Consider a phenylalanine on a helix of SecB, the protein-export protein of Jannaschia sp. Its ring offers a nonpolar surface just one turn from a charged glutamate, so a nanobody arriving here meets two kinds of chemistry at once. Every structure and every effect on binding that follows is computed rather than measured.

Our target: MSDASANGDATEGAAPAAAQLPKMQILGQFIRDLSFENAAVQYGTATQGQPDIQVQVALDARKRTVDNQYDVIMKLKIESKTKDEDAPKSIFLIELEYGGVFLIENIAEQQLHPFLMIECPRMLFPFVRRIISDMTRDGGYPPLNLDQIDFVALYRQQIAARQAQQPVGTA

Our starting nanobody: QVQLQESGGGLVQPGGSLRLSCAASGFSISDAIMSWVRQAPGEGREWVSSIYEVLDMIWYADSVKGRFTIARDNVKNTLYLLMDSLKSDDTAVYYCAKAEGFSSGLTYDYWGQGTQVTVSS

The two are predicted to dock like this:
């Protein structure tokens, strides 16, 4: 009986099993890039009725030079436009790149990419949601509160899209 | 509202088998990290097994590997622990637990009431 651990819920006999589970820690977070174009205010666009709001989300992950550390970036593009009959006019445009540095251990190579693209963005999303809500409010609009993102579905869409873009390459 | 209800515990002789069930409501078990954790009399909690279907991952404590099988039925939204070759050391209250994520180990946000498993001759 060598390791009477003081580390909470891990039992004394469970240390090897606890070492088998994935471990994830956020080491840092940051806005990588943020832009806000308040077109309706800049150009005097008349805005009446409900706007048409489109949200695009993309994810990127990269291994850092330090072992087991990764950058995960959430990229959002949010466009609000009028619902005019002929030509929708821009009300505002937000582009946000929000990132985190993650330490990840005890994960198999083949499962690392979906882990980075699903689990890590889930931890970043609340901060992104706050930034978007605050930015739209400060822009003079009702706060835009993003709905929960299904990161499993988003990941599967990105994988399917890459496969559909594979070149038709044979003779 | 999230709820977890365990069942299937009982008295069994060494070498015997049991199947524990955990009926879940208020969330889909396919979206969560689901675990079995046990507590023997007078001892702390011991992690037994986990399943995370999103990443197609299953884990077992060394003490149960090869004897226990974690499984699920997504239609019934029910988690199972199939226990074979039971030993007296397996005597414990078995809890089903839902974890939110992997930060600094597993953090369980919901627990069932537990089901007693007693292995004695």
């Amino acid at each position: 009986m060598s390791d009477a651990s003081a580390n909470g819920d891990a039992t004394e006999g469970a240390a090897p099993a606890a070492a088998q589970l994935p471990k994830m820690q956020i080491l840092g977070q940051f806005i990588r890039d943020l832009s806000f174009e308040n077109a309706a205010v800049q150009y005097g666009t008349a805005t009446q009725g409900q706007p048409d709001i489109q949200v695009q989300v993309a994810l990127d992950a990269r291994k850092r030079t330090v072992d087991n550390q990764y950058d995960v970036i959430m990229k959002l593009k949010i466009e609000s436009k009028t619902k005019d009959e002929d030509a929708p006019k821009s009300i505002f445009l937000i582009e946000l790149e929000y990132g985190g540095v993650f330490l990840i251990e005890n994960i198999a190579e083949q499962q690392l990419h979906p882990f980075l693209m699903i689990e890590c963005p889930r931890m970043l999303f609340p901060f992104v949601r706050r930034i978007i809500s605050d930015m739209t409010r400060d822009g003079g609009y009702p706060p835009l509160n993003l709905d929960q993102i299904d990161f499993v579905a988003l990941y599967r869409q990105q994988i399917a899209a890459r496969q559909a873009q594979q070149p038709v390459g044979t003779a | 509202q999230v709820q977890l209800q365990e069942s299937g515990g009982g008295l069994v002789q060494p070498g015997g088998s049991l199947r524990l069930s955990c009926a879940a409501s208020g969330f889909s078990i396919s979206d969560a990290i689901m675990s079995w954790v046990r507590q023997a009399p007078g001892e702390g909690r011991e992690w037994v097994s986990s399943i995370y279907e999103v990443l197609d991952m299953i884990w077992y404590a060394d003490s149960v590997k090869g004897r226990f099988t974690i499984a699920r039925d997504n239609v019934k939204n029910t988690l199972y622990l199939l226990m074979d070759s039971l030993k007296s050391d397996d005597t414990a209250v078995y809890y089903c637990a839902k974890a939110e994520g992997f930060s600094s180990g597993l953090t369980y946000d919901y627990w069932g009431q537990g089901t007693q498993v007693t292995v004695s001759s």

Numbering runs sequentially along each chain, making that phenylalanine F115. The binder's L55, in CDR2, and F102, in CDR3, both rest against it, while binder Y52 hydrogen-bonds to target E119 and R122. Binder W47, W59 and L106 gather around target L21. Each trial mutates the best design so far, which we call the template.

## Trial 1: Positions 56, 101 and 102

We begin with D56G in CDR2 and G101I and F102S in CDR3, which together are predicted to be tolerated. In a shifted pose, I101 takes over the lost ring's contacts with target P22 and F115, and S102 pairs backbones with target M24. However, binder position 56 loses its hydrogen bond to target Q111. Gains and losses may cancel, and the template stays.

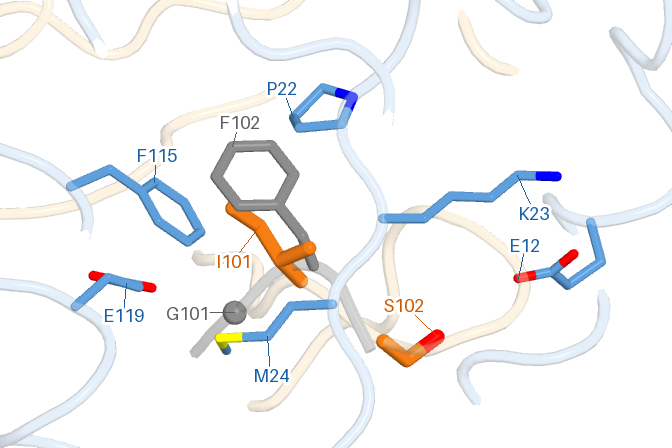
F102S and G101I, with the old binder overlaid on the new pose, old side chains gray, new ones orange, and target residues including P22, M24 and F115 blue. Only one of the repeated predictions is pictured each time, with dashes for its possible hydrogen bonds; some don't hold up in repeat predictions, and the text doesn't count them.

## Trial 2: Positions 55, 57 and 59

With L55K, M57N and W59Y, all in CDR2, computed binding goes down. The original side chains cover target L21, P22, P114 and F115, a nonpolar surface that plausibly suits polar replacements less well. The mutant has no reliable pose to confirm this, and we set it aside.

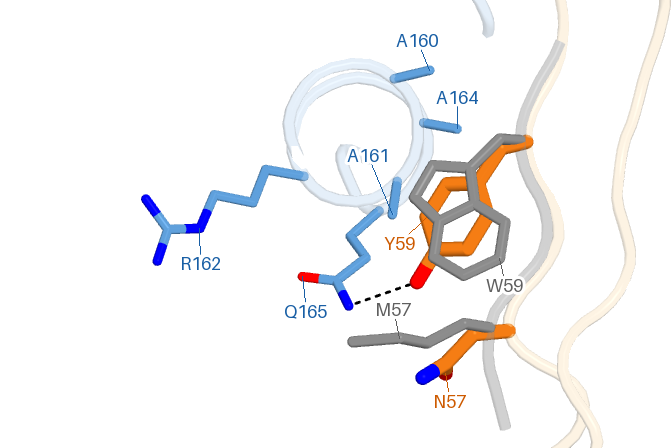
W59Y and M57N, old and new binders overlaid, near target A160, R162 and Q165.

## Trial 3: Positions 33, 52 and 55

The calculation takes I33P in CDR1 with Y52L and L55M in CDR2, and disfavors them. Leucine cannot reproduce the tyrosine's hydrogen bonds to target E119 and R122, and proline may distort CDR1. With the new placement uncertain, both explanations remain inferences.

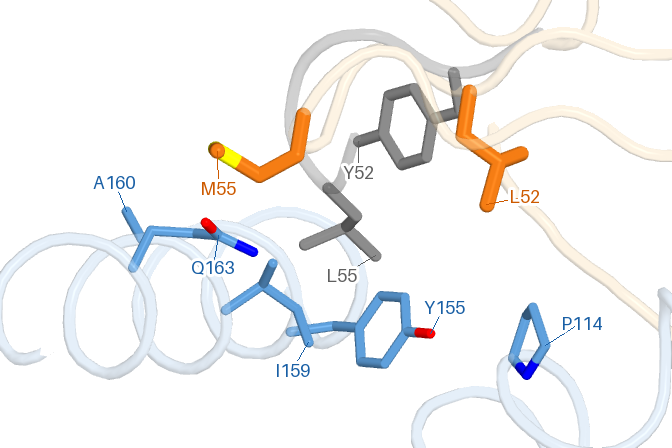
L55M and Y52L in overlay, with target P114, Y155 and I159.

## Trial 4: Positions 102 to 104

F102W, S103L and S104I enlarge CDR3 and leave computed binding about level. Binder W102 hydrogen-bonds to target E119, L103 reaches target I26, and both W102 and I104 bond to the backbone of target M24. But the pose moves, and CDR2 loses contacts with target Q111, P114 and V152, perhaps offsetting the gain. We keep the template.

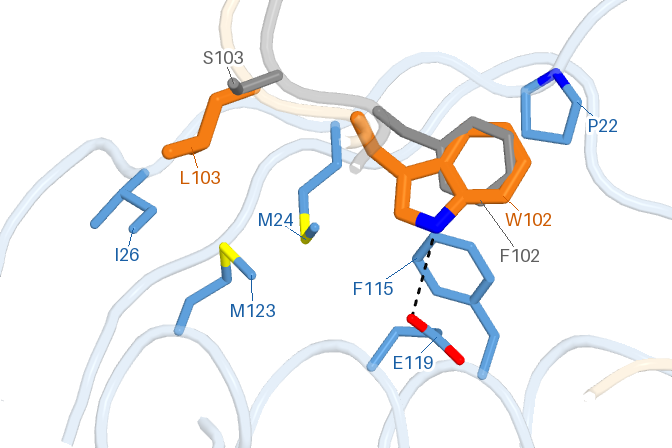
F102W and S103L beside target M24, I26, F115 and E119.

## Trial 5: Positions 55, 57 and 102

Combining L55K, M57L and F102N is predicted to weaken binding. Both binder side chains that touch target F115 become polar, which probably leaves that ring poorly covered. The new contacts cannot be trusted enough to say more.

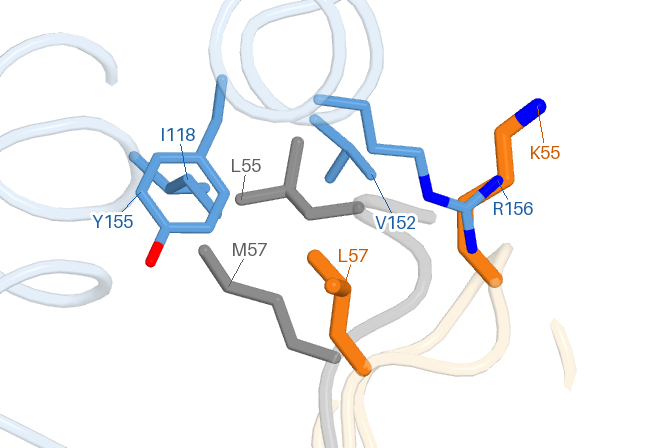
L55K and M57L in overlay, near target I118, V152 and Y155.

## Trial 6: Position 32

A32Y alone, in CDR1, makes little difference to the modelled interaction. Neither alanine nor tyrosine holds a lasting contact here. The binder shifts, gaining framework hydrogen bonds to target G13 and losing those from CDR2 to target Q111. We do not adopt it.

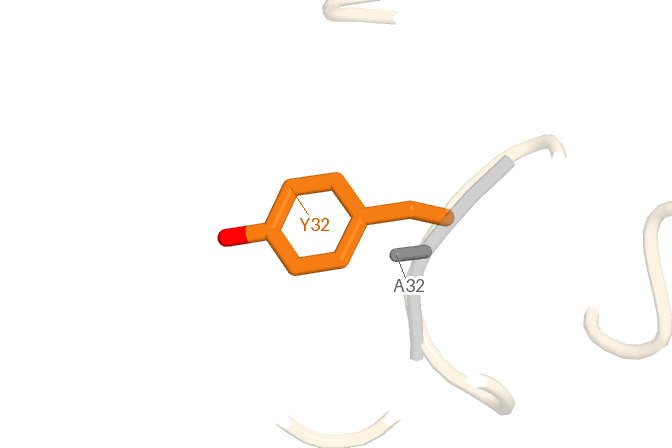
A32Y, with no target residue near enough to draw.

## Trial 7: Positions 52, 55 and 102

Now take Y52L, L55F and F102P: the modelled interaction gets weaker. The binder gives up both aromatic rings that lie against target E119, and proline may also constrain CDR3. No dependable pose emerges to separate these possibilities.

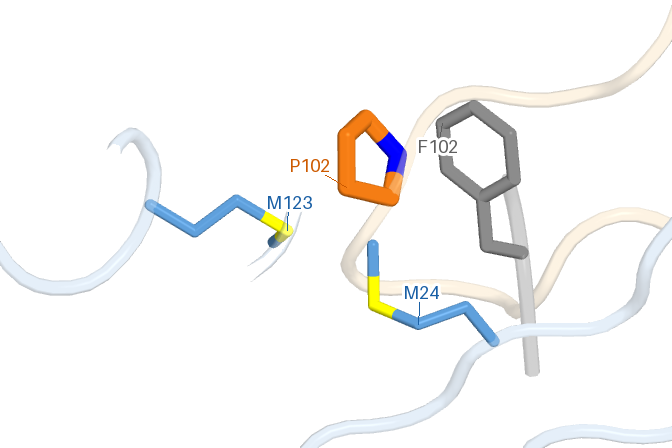
F102P in overlay, with target M24 and M123.

## Trial 8: Positions 52, 55 and 107

Y52L and L55F return with T107I in CDR3, and the set is disfavored by the calculation. Binder F102 is intact this time, and T107 has no stable contact to lose. Suspicion therefore falls on the CDR2 pair, although the mutant's position is unresolved.

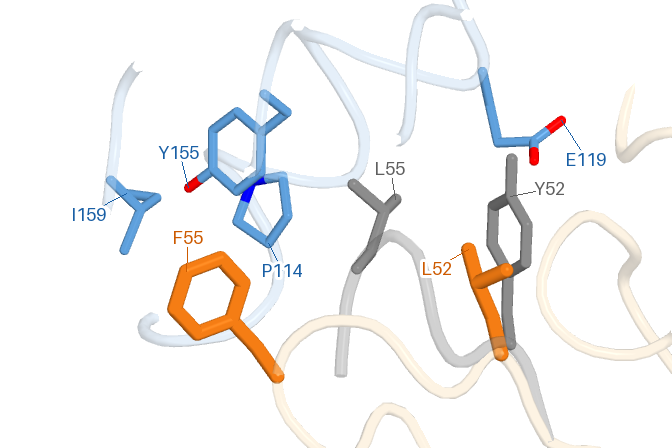
L55F and Y52L in overlay, near target P114, E119 and Y155.

## Trial 9: Positions 52, 102 and 106

Y52N, F102M and L106E are together predicted to be damaging. Asparagine may be too short to reach target E119 and R122 as tyrosine does, and glutamate puts a charge where leucine meets target L21. Lacking a convincing pose, we can reason only from the old contacts.

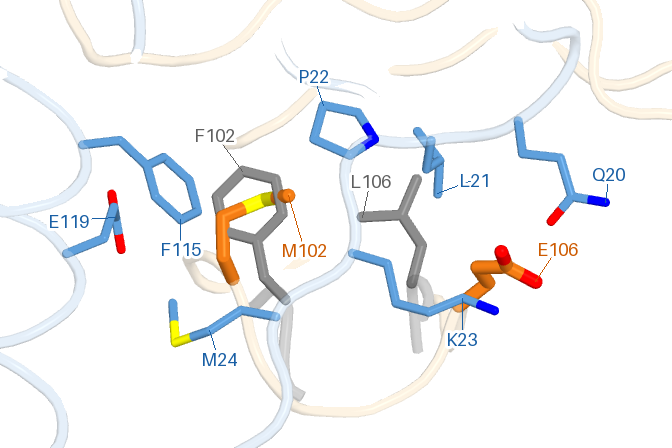
F102M and L106E in overlay, with target L21, P22 and F115.

## Trial 10: Position 101

With G101I by itself, computed binding falls. The glycine has no persistent target contact, and the mutant cannot be placed reliably, so contacts do not explain the result. Since the same mutation is tolerated alongside D56G and F102S, isoleucine may crowd the binder's neighboring F102.

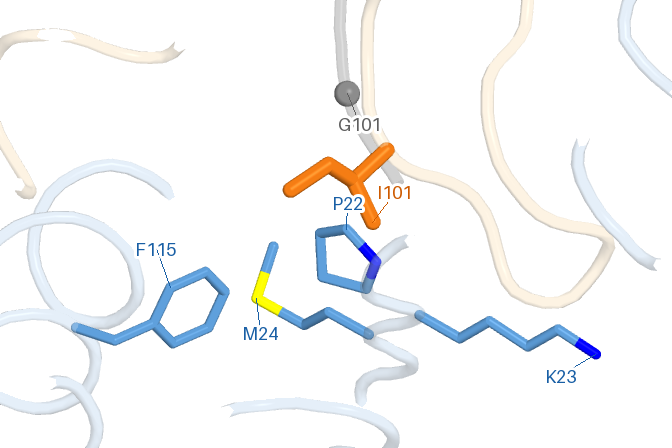
G101I in overlay, beside target P22, K23, M24 and F115.

## Trial 11: Positions 52, 55 and 57

Back in CDR2, Y52R, L55V and M57T weaken the modelled interaction. Arginine might suit target E119, but it could also repel target R122. The shorter valine and threonine may cover less of target F115 and P22. The pose is doubtful, and our template is still the starting design.

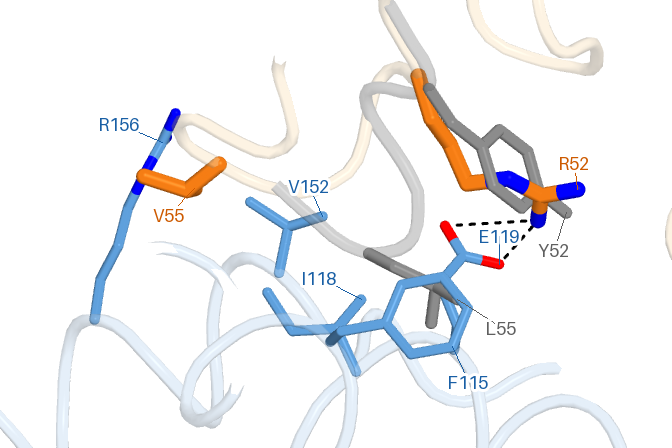
L55V and Y52R in overlay, with target F115, I118 and E119.

## Trial 12: Positions 101 to 103

G101I, F102S and S103G in CDR3 are predicted to strengthen binding. As the pose adjusts, I101 settles against target P22, K23, M24 and F115. Binder S102 and G103 trade the old side-chain contacts for backbone hydrogen bonds with target M24, a natural way to engage a strand.

Compared with trial 1, this design adds S103G and keeps D56, so either difference could matter. All three mutations enter the template.

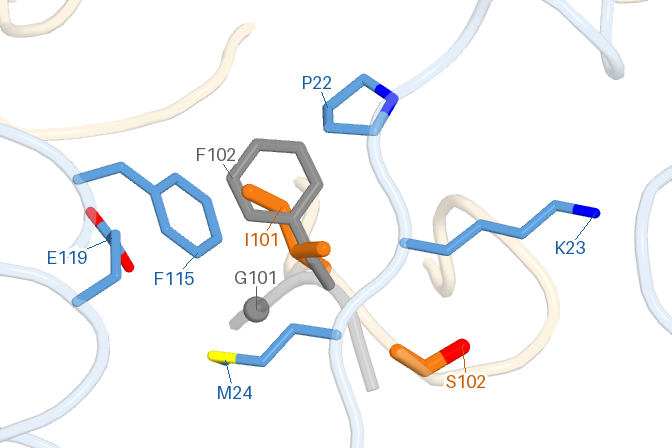
F102S and G101I against target P22, K23, M24 and F115.

## Trial 13: Positions 32, 56 and 108

Add A32Y, D56G and Y108F, one in each CDR, and computed binding goes up. In a shifted pose, binder Y32 leans on target R122. Binder D31 gains a backbone hydrogen bond to that arginine and touches target V152, although it also nears the like charge of target D150.

Binder positions 56 and 108 make little or no contact, which points toward the tyrosine without isolating it; recall its neutral result on the earlier template. We carry all three forward.

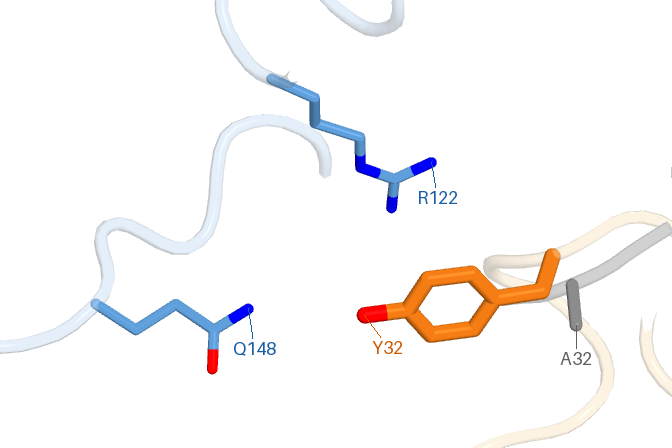
A32Y with target R122 and Q148.

## Trial 14: Positions 31, 32 and 55

D31L and Y32W in CDR1, with L55Y in CDR2, are predicted to be severely damaging. They alter both CDR1 contacts with target R122 and enlarge the side chain facing target P114 and F115. Crowding is plausible, but there is no trustworthy pose to show it. The template stands.

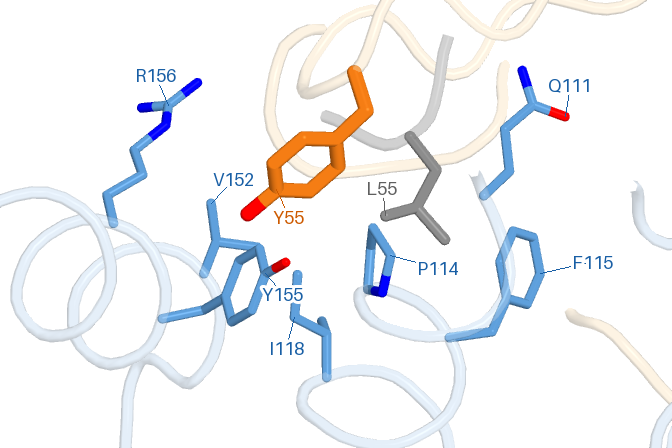
L55Y among target Q111, P114, F115 and I118.

## Trial 15: Position 101

The single CDR3 mutation I101Y is favored by the calculation. Tyrosine keeps the contacts with target P22, M24, F115 and E119 and adds a hydrogen bond to the backbone of P22. A ring with a polar tip seems well matched to this mixed surface. The pose shifts, bringing binder Y52 against target F115, while binder S102 and G103 lose their backbone bonds to target M24. We keep the tyrosine.

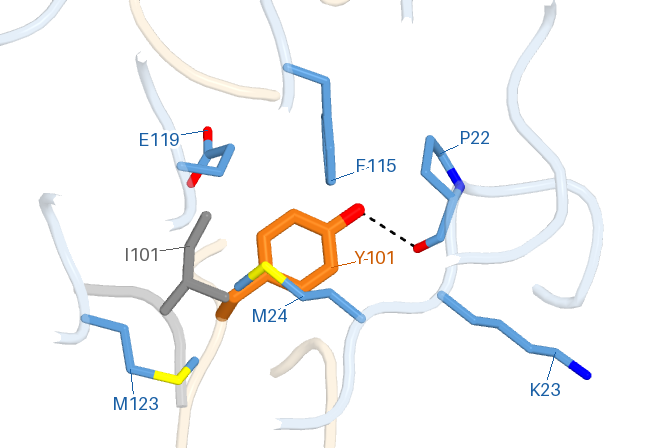
I101Y with target P22, M24, F115 and E119.

## What the target asks for

The best design carries A32Y, D56G, G101Y, F102S, S103G and Y108F. Its predicted binding is far stronger than at the start, and its interface is modelled with confidence.

Its sequence: QVQLQESGGGLVQPGGSLRLSCAASGFSISDYIMSWVRQAPGEGREWVSSIYEVLGMIWYADSVKGRFTIARDNVKNTLYLLMDSLKSDDTAVYYCAKAEYSGSGLTFDYWGQGTQVTVSS

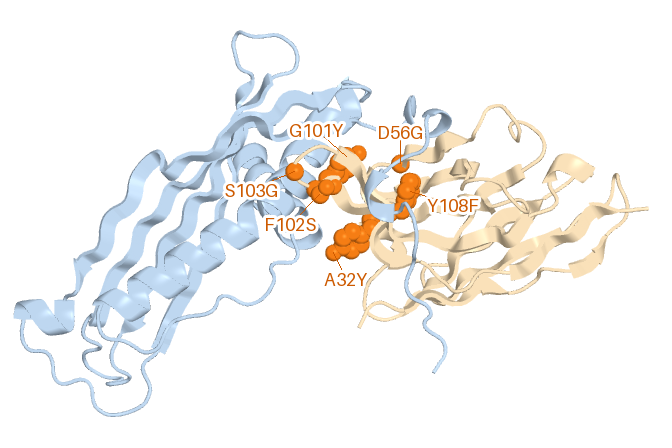
The whole final complex, with the target pale blue, the binder pale orange and the mutated side chains as orange spheres.

The predictions favor surrounding target F115 with nonpolar and aromatic side chains. At binder position 101, tyrosine beats isoleucine, with small residues at 102 and 103 apparently making room. They also favor keeping binder Y52, which bridges target E119 and R122, and binder L55, which covers target P114 and F115. Every replacement of either is disfavored, though always in company with other mutations.

Around this center, the favored design sets Y32 against target R122 and keeps the hydrophobic W47, W59 and L106 around target L21. The predictions argue against adding charge at these nonpolar contacts, giving up the hydrogen bonds of binder Y52, or putting a bulky residue at binder position 101 while F102 remains beside it.